Target, an mRNA interferase from unclassified Lachnospiraceae (possibly one domain of it): MIETGGIYHISQNELPTGHEIWSNRPGIVISSNESLQTEGTVKIVYVSSKDRNRPNSVRISDKSFFHKNRGKKYREHIALCSQIHTVDKCRLESFYGKVSGKELKEIESAVKQTLF

Starting binder, an 88-residue minibinder: MSEEEDNRTPEEKLAIVKKIYAEIEKVFRKLGHEVEIEQENGLYVLQIQLSKNLALFFWYDIEVGMITIYLYNEKIRNGIRLGYRYIR

Co-folded model of the target and the binder:
């Protein structure tokens, strides 16, 4: 059921105190299909509603999200590809949408730049 | 050999999807539903408003060549995948 490129609500980890990106944000699954079939965790990048001009950020189209509040003036969808997280599958909750193949390629490229 | 079944260009596949969406749109509009069709950012999306909070999406990824069908409930802000089909 979890899809590569799927956008999910990532539930809050009980521990975060400001050291890392805490929860209650959309996250984009970047794990391969093979990893999704065999592992209990997934790799994600979070989506931010704020344009902070961070390196390795990818803008996600409103059309990748199914909910109706698209186009609100302050609502941005920025994939934070410099911050890769491994989360337990149980933290993936509501399914909000899916990035296009075009957007996934941009995310993959930005992630690679973060790692090398 | 079986992979030769997929010999259409992305443009030919999109043309097929446009015809499919036009027929689906006709049916659902006749039944009284609101229908939207949009193309943006590599996606060709047909949205049908089934009720106040329930929408059906035919979500075509032009680069992948695949229609995925989603049902989305706006009240709980959650969706499910109903199925998918490659356009070959």
């Amino acid at each position: 059921m979890i899809e590569t490129g799927g956008i999910y609500h990532i539930s809050q980890n009980e521990l975060p105190t400001g050291h890392e990106i805490w929860s209650n944000r959309p996250g984009i699954v970047i794990s391969s299909n093979e990893s999704l079939q065999t592992e209990g965790t997934v790799k994600i990048v979070y989506v931010s509603s704020k344009d902070r001009n961070r390196p390795n950020s990818v803008r996600i189209s409103d059309k990748s999200f199914f909910h109706k509040n698209r186009g609100k003036k302050y609502r941005e969808h920025i994939a934070l590809c410099s911050q890769i997280h491994t989360v337990d599958k149980c933290r993936l909750e509501s399914f909000y949408g899916k990035v296009s193949g075009k957007e996934l390629k941009e995310i993959e490229s930005a992630v690679k730049q973060t790692l090398f | 050999m079986s992979e030769e079944e997929d010999n259409r260009t992305p443009e030919e596949k999109l043309a097929i999807v446009k015809k499919i969406y036009a027929e689906i749109e006709k049916v659902f509009r006749k039944l009284g539903h609101e229908v939207e069709i949009e193309q943006e950012n590599g996606l060709y999306v047909l949205q049908i408003q089934l009720s106040k909070n329930l929408a059906l999406f035919f979500w075509y990824d032009i680069e992948v060549g695949m229609i995925t069908i989603y049902l989305y409930n706006e009240k709980i802000r959650n969706g499910i995948r109903l199925g998918y089909r490659y356009i070959r």

The binder lays its strands and loops against a site that includes the target's loop residues F66 and F95, acidic E3 and several lysines, among them K63, K68 and K102. Every structure and binding effect here comes from computation, with nothing measured. All mutations are in the binder, and each mutant is compared with the template, the best design so far.

## Mutant 1

Q: Y70 hydrogen-bonds to target E3 and packs on target F66 and F95. Loop residue E74 contacts target H67 and K68. Give me a call on Y70R with E74D: keep, cut, or indifferent?

A: Keep; predicted binding improves, and both mutations enter the template. R70 forms a salt bridge with target E3 and retains both aromatic contacts, which may outweigh the like charge of nearby target K98. D74 keeps a hydrogen bond to the backbone of target K68 but leaves H67. Elsewhere, binder E36 gains a salt bridge to target K63. Neither mutation can be credited alone.

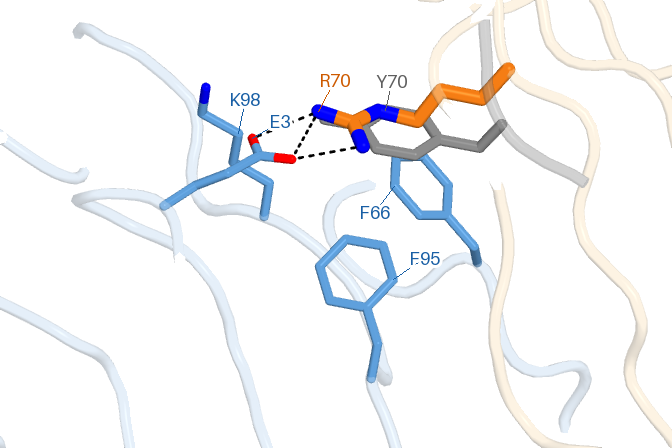
Y70R beside target E3, F66, F95 and K98, with the old side chain gray, the new one orange and target residues blue. These views use one predicted model apiece and draw its polar contacts as dashes; a bond that most other predictions lack is treated as absent in the text.

## Mutant 2

Q: W59 lies against target F66, K98, V99 and S100. R77 touches target H67 and S94 and pairs its backbone with target F95. How do W59T and R77E affect complex formation?

A: It is predicted to be strongly disfavoured, with no reliable pose. Threonine probably cannot cover the broad patch that tryptophan does, though R77E may contribute.

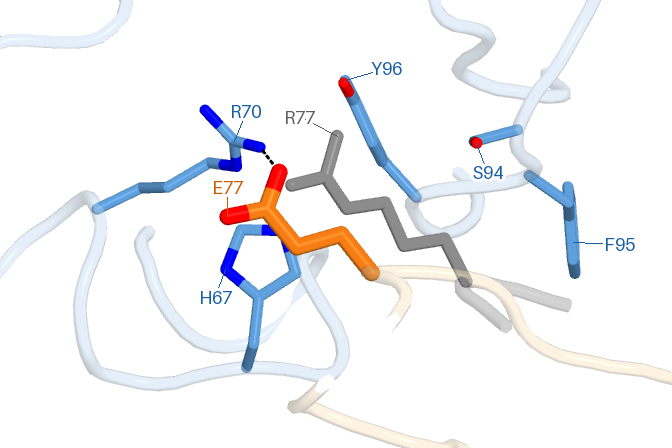
R77E near target H67, S94 and F95.

## Mutant 3

Q: K52 makes a backbone hydrogen bond with target K68, F57 packs on target F66, and E63 forms a salt bridge with target K105. How does the K52E, F57P, E63S mutant bind compared with the template?

A: Far more weakly, by prediction. E52 and P57 make no lasting target contact, and S63 only grazes target G101 and K102. Proline removes an aromatic contact and may also distort its strand.

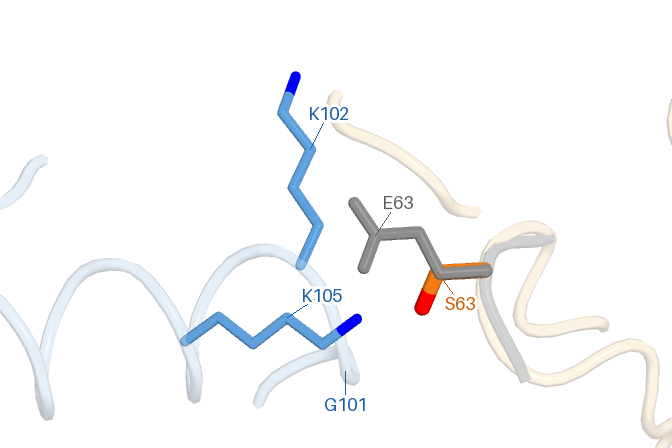
E63S near target G101, K102 and K105.

## Mutant 4

Q: F57 meets target F66, E63 pairs with target K105, and N78 just brushes target F95. Keep, cut, or indifferent on F57Y, E63D and N78L?

A: Cut; predicted binding worsens sharply, and the pose is uncertain. The added hydroxyl at 57 or the shorter acid at 63 might fit poorly, but no contacts are available to tell.

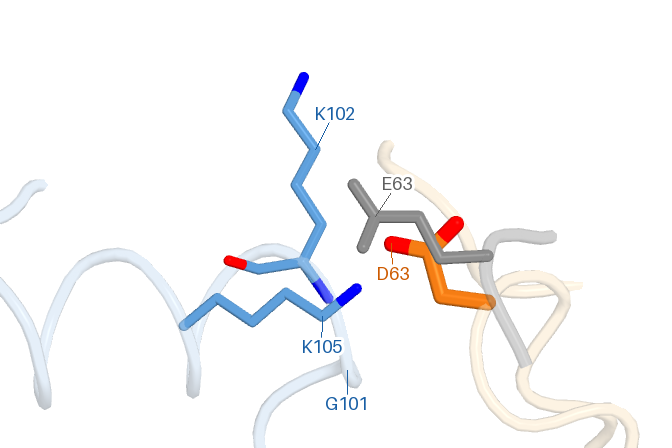
E63D near target G101, K102 and K105.

## Mutant 5

Q: E63 pairs with target K105, D74 bonds to the backbone of target K68, and R77 lies along target H67, S94 and F95. Predict the effect of E63K, D74Q and R77D on complex formation.

A: It is predicted to be heavily disfavoured, and no clear pose emerges. Lysine at 63 would face the target's own lysines, so repulsion is one plausible cause.

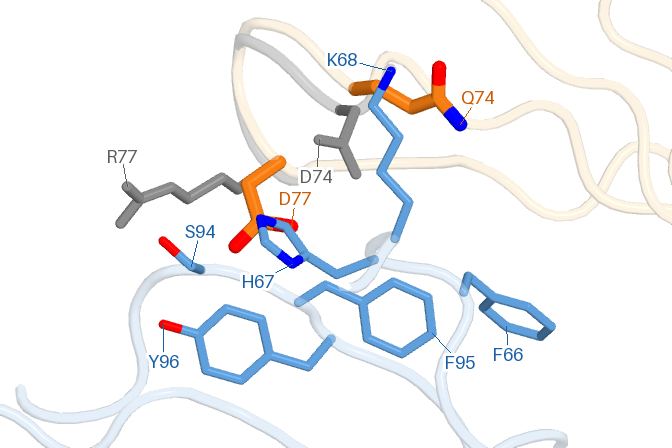
R77D and D74Q laid onto the template's pose, near target H67, K68, S94 and F95.

## Mutant 6

Q: F57, E63 and D74 contact target F66, K105 and K68, respectively. Describe how the F57L, E63I, D74S mutant binds relative to the template.

A: It is expected to bind much more weakly, with no dependable pose. An aromatic ring and two acids disappear together, and their shares of the loss cannot be separated.

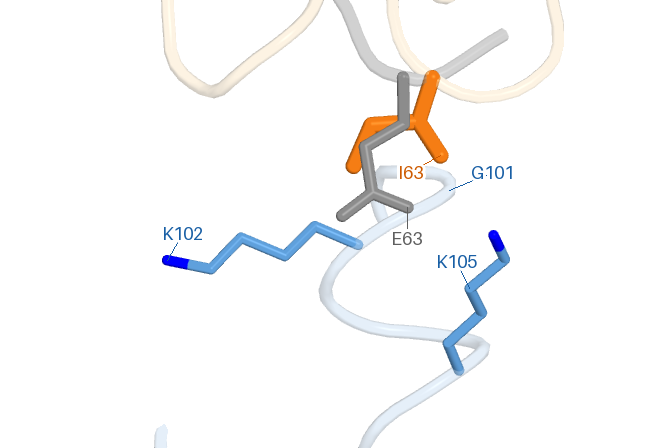
E63I near target G101, K102 and K105.

## Mutant 7

Q: E40 contacts target S61 and K63, E63 pairs with target K105, and R77 touches target H67, S94 and F95. What is your call on E40S, E63Y and R77A?

A: Keep; computed binding improves, and all three join the template. S40 retains a hydrogen bond to target S61, Y63 packs on target K102, and A77 preserves the backbone pairing with target F95. Binder E38 gains a salt bridge to target K73, though it also nears acidic target D62.

Evidently the K105 salt bridge and the arginine side chain at 77 are dispensable here. Tyrosine may compensate by resting on the lysine's hydrocarbon stem, but no mutation is isolated.

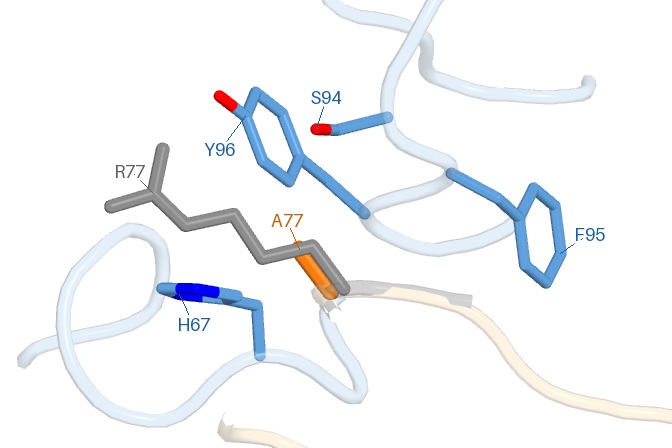
R77A near target H67, S94 and F95.

## Mutant 8

Q: E38 forms salt bridges with target K63 and K73, N41 hydrogen-bonds to target K102 and E103, and A77 pairs with target F95. What do E38H, N41Y and A77S do to complex formation?

A: It is predicted to be greatly disfavoured, leaving the pose unresolved. Histidine lacks the negative charge that suits the lysines, and tyrosine may be too bulky to replace asparagine's hydrogen bonds.

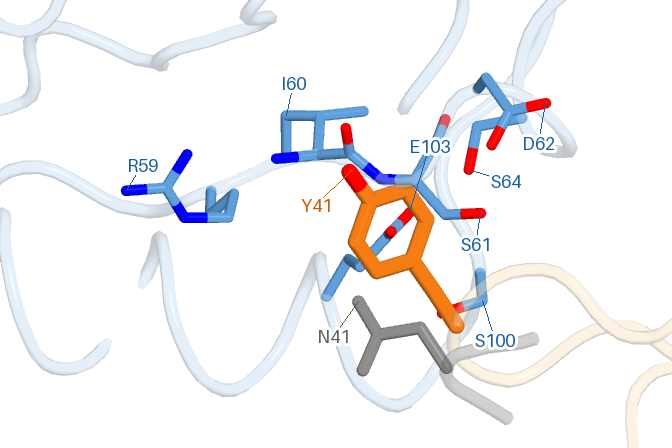
N41Y laid onto the template's pose, near target S61, S100 and E103.

## Mutant 9

Q: W59 spans target F66 and K98 to S100, Y63 rests on target K102, and A77 bonds to target F95. How does the W59T, Y63E, A77P mutant compare with the template?

A: It is predicted to bind far more weakly and cannot be placed with confidence. Both mutants carrying W59T fare badly, which suggests the large ring matters. Proline at 77 also lacks the backbone NH used in strand pairing.

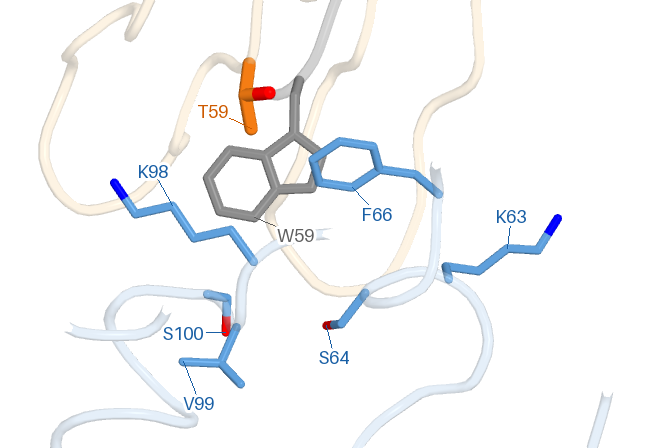
W59T near target F66, K98, V99 and S100.

## Mutant 10

Q: G42 and Q49 lightly touch target K102 and K68, respectively, while Y63 packs on target K102. Keep, cut, or indifferent on G42I, Q49E and Y63F?

A: Cut; modelled binding drops steeply, with no trustworthy pose. The old contacts explain little. Isoleucine may strain a loop that needs glycine's flexibility, so the missing hydroxyl at 63 need not be the cause.

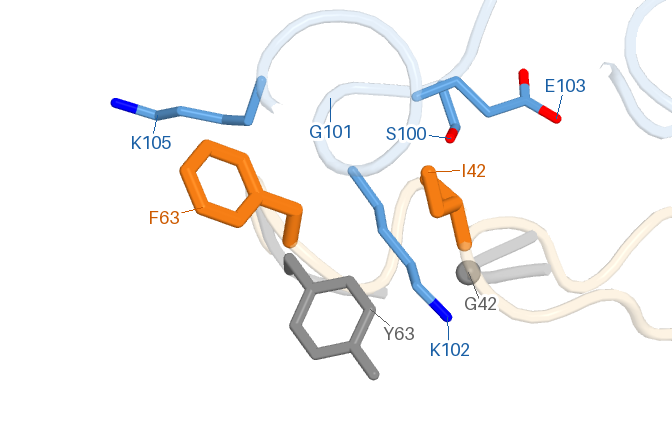
G42I and Y63F laid onto the template's pose, near target G101, K102 and E103.

## Mutant 11

Q: S40 hydrogen-bonds to target S61, Y63 lies on target K102, and R70 forms a salt bridge with target E3. Predict how S40E, Y63D and R70Y affect complex formation.

A: It is predicted to be strongly disfavoured. E40 lacks the bond to target S61, D63 hardly reaches target K102, and Y70 offers target E3 only a neutral hydrogen bond. Binder E36 also loses its salt bridge to target K63. These losses probably add up, despite regained contacts from binder N78.

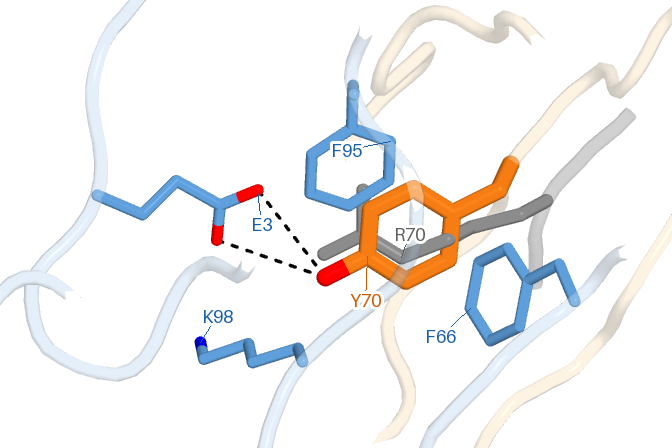
R70Y beside target E3, F66, F95 and K98.

## Mutant 12

Q: V45 skims target K63, F57 packs on target F66, and Y63 sits on target K102. Describe how the V45I, F57N, Y63E mutant binds next to the template.

A: Much more weakly, according to the prediction, and without a settled pose. Glutamate at 63 served in earlier templates, so suspicion leans toward polar asparagine facing the ring of target F66.

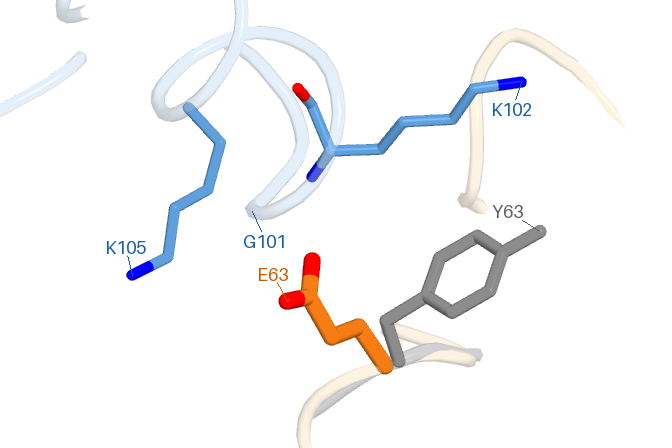
Y63E laid onto the template's pose, near target G101, K102 and K105.

## Mutant 13

Q: E38 pairs with target K63 and K73, F57 touches target F66, and R70 links target E3, F66 and F95. Give me a call on E38M, F57L and R70M.

A: Cut; predicted binding is far worse. M38 still packs on target K63, and L57 and M70 on target F66, but the salt bridges from 38 and 70 vanish, as does the contact from 70 to target F95. Hydrophobic packing alone seems a poor substitute for charge pairing.

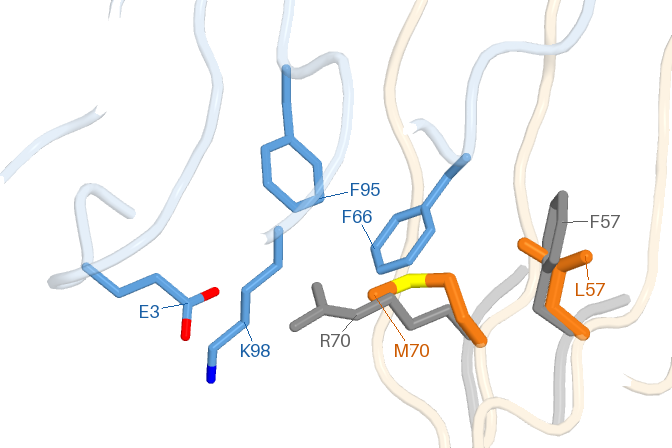
R70M and F57L beside target E3, F66, F95 and K98.

## Mutant 14

Q: N41 bonds to target K102 and E103, L43 packs on target K63, S64 and S100, and F57 on target F66. How does complex formation respond to N41D, L43D and F57R?

A: It is predicted to be severely disfavoured, with the pose in doubt. D41 could repel target E103, while D43 and R57 put charges where nonpolar side chains had packed.

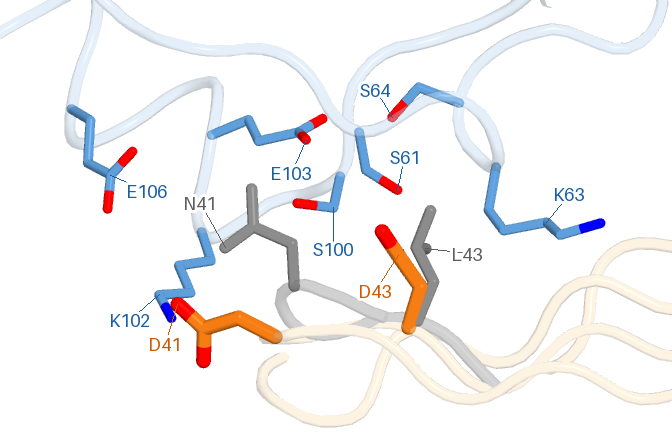
N41D and L43D laid onto the template's pose, near target K63, S64, S100 and E103.

## Mutant 15

Q: F57 meets target F66, Y72 packs on target F66, H67 and F95, and N78 grazes target F95. How does the F57Q, Y72K, N78Q mutant bind compared with the template?

A: It is expected to bind far more weakly, and no convincing pose appears. Removing two rings probably strips much of the packing around target F66.

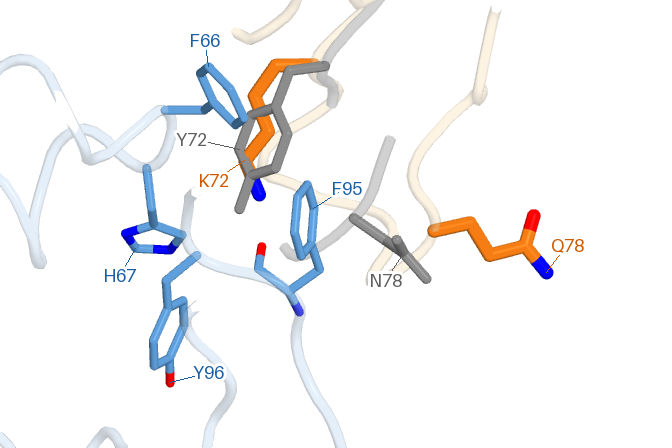
Y72K and N78Q laid onto the template's pose, near target F66, H67 and F95.

## Mutant 16

Q: S40 hydrogen-bonds to target S61, and D74 to the backbone of target K68. Keep, cut, or indifferent on S40L with D74E?

A: Cut; computed binding falls greatly, and the pose is unreliable. Leucine's side chain cannot hydrogen-bond to target S61. Glutamate at 74 reached target K68 in the starting design, so S40L is the likelier cause, though both may contribute.

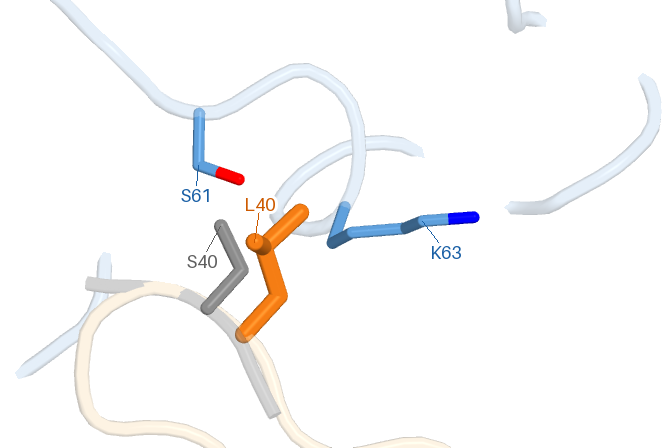
S40L near target S61 and K63.

## Mutant 17

Q: Y72 packs on target F66, H67 and F95 and hydrogen-bonds to the F95 backbone, as A77 also does. Predict the outcome of Y72F and A77W on complex formation.

A: It is predicted to be strongly disfavoured, with no secure pose. Phenylalanine lacks tyrosine's hydrogen-bonding hydroxyl, and tryptophan may crowd the backbone pairing.

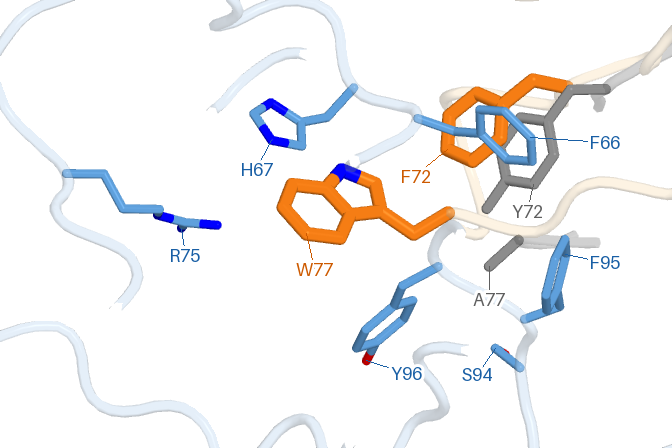
A77W and Y72F near target F66, H67, S94 and F95.

## What the target wants

The best design is mutant 7, carrying E40S, E63Y, Y70R, E74D and R77A. It has a confidently modelled interface and is predicted to bind far better than the start.

Final binder: MSEEEDNRTPEEKLAIVKKIYAEIEKVFRKLGHEVEIEQSNGLYVLQIQLSKNLALFFWYDIYVGMITIRLYNDKIANGIRLGYRYIR

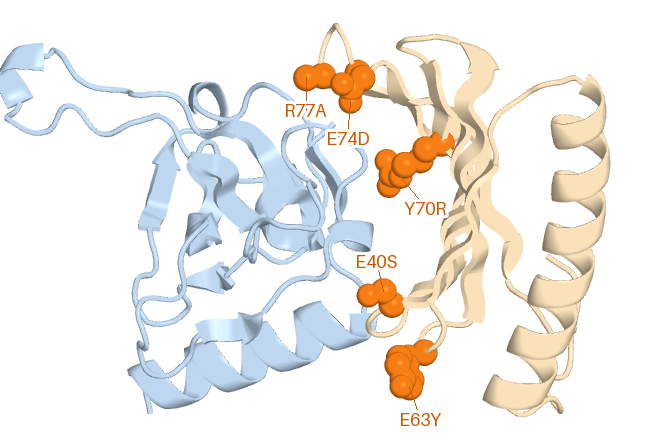
The final complex, with the target pale blue, the binder pale orange and side chains that differ from the start as orange spheres.

The predictions favor aromatic binder residues F57, W59 and Y72 around target F66, with L43 packing nearby. They favor arginine at 70, which combines packing with a salt bridge to target E3, and acids at 36 and 38 facing target K63 and, for 38, K73.

At the edges, they favor short polar side chains: S40 for target S61, N41 for target K102 and E103, and D74 for target K68. Binder Y63 rests on target K102, while alanine at 77 suffices for backbone pairing with target F95.

Designs are predicted to fare poorly when they replace the central aromatics, put proline in the contacting strands, add charge at 43 or 57, or trade the salt bridges at 38 and 70 for neutral packing. Because every mutant combines mutations, these preferences remain inferences at any single position.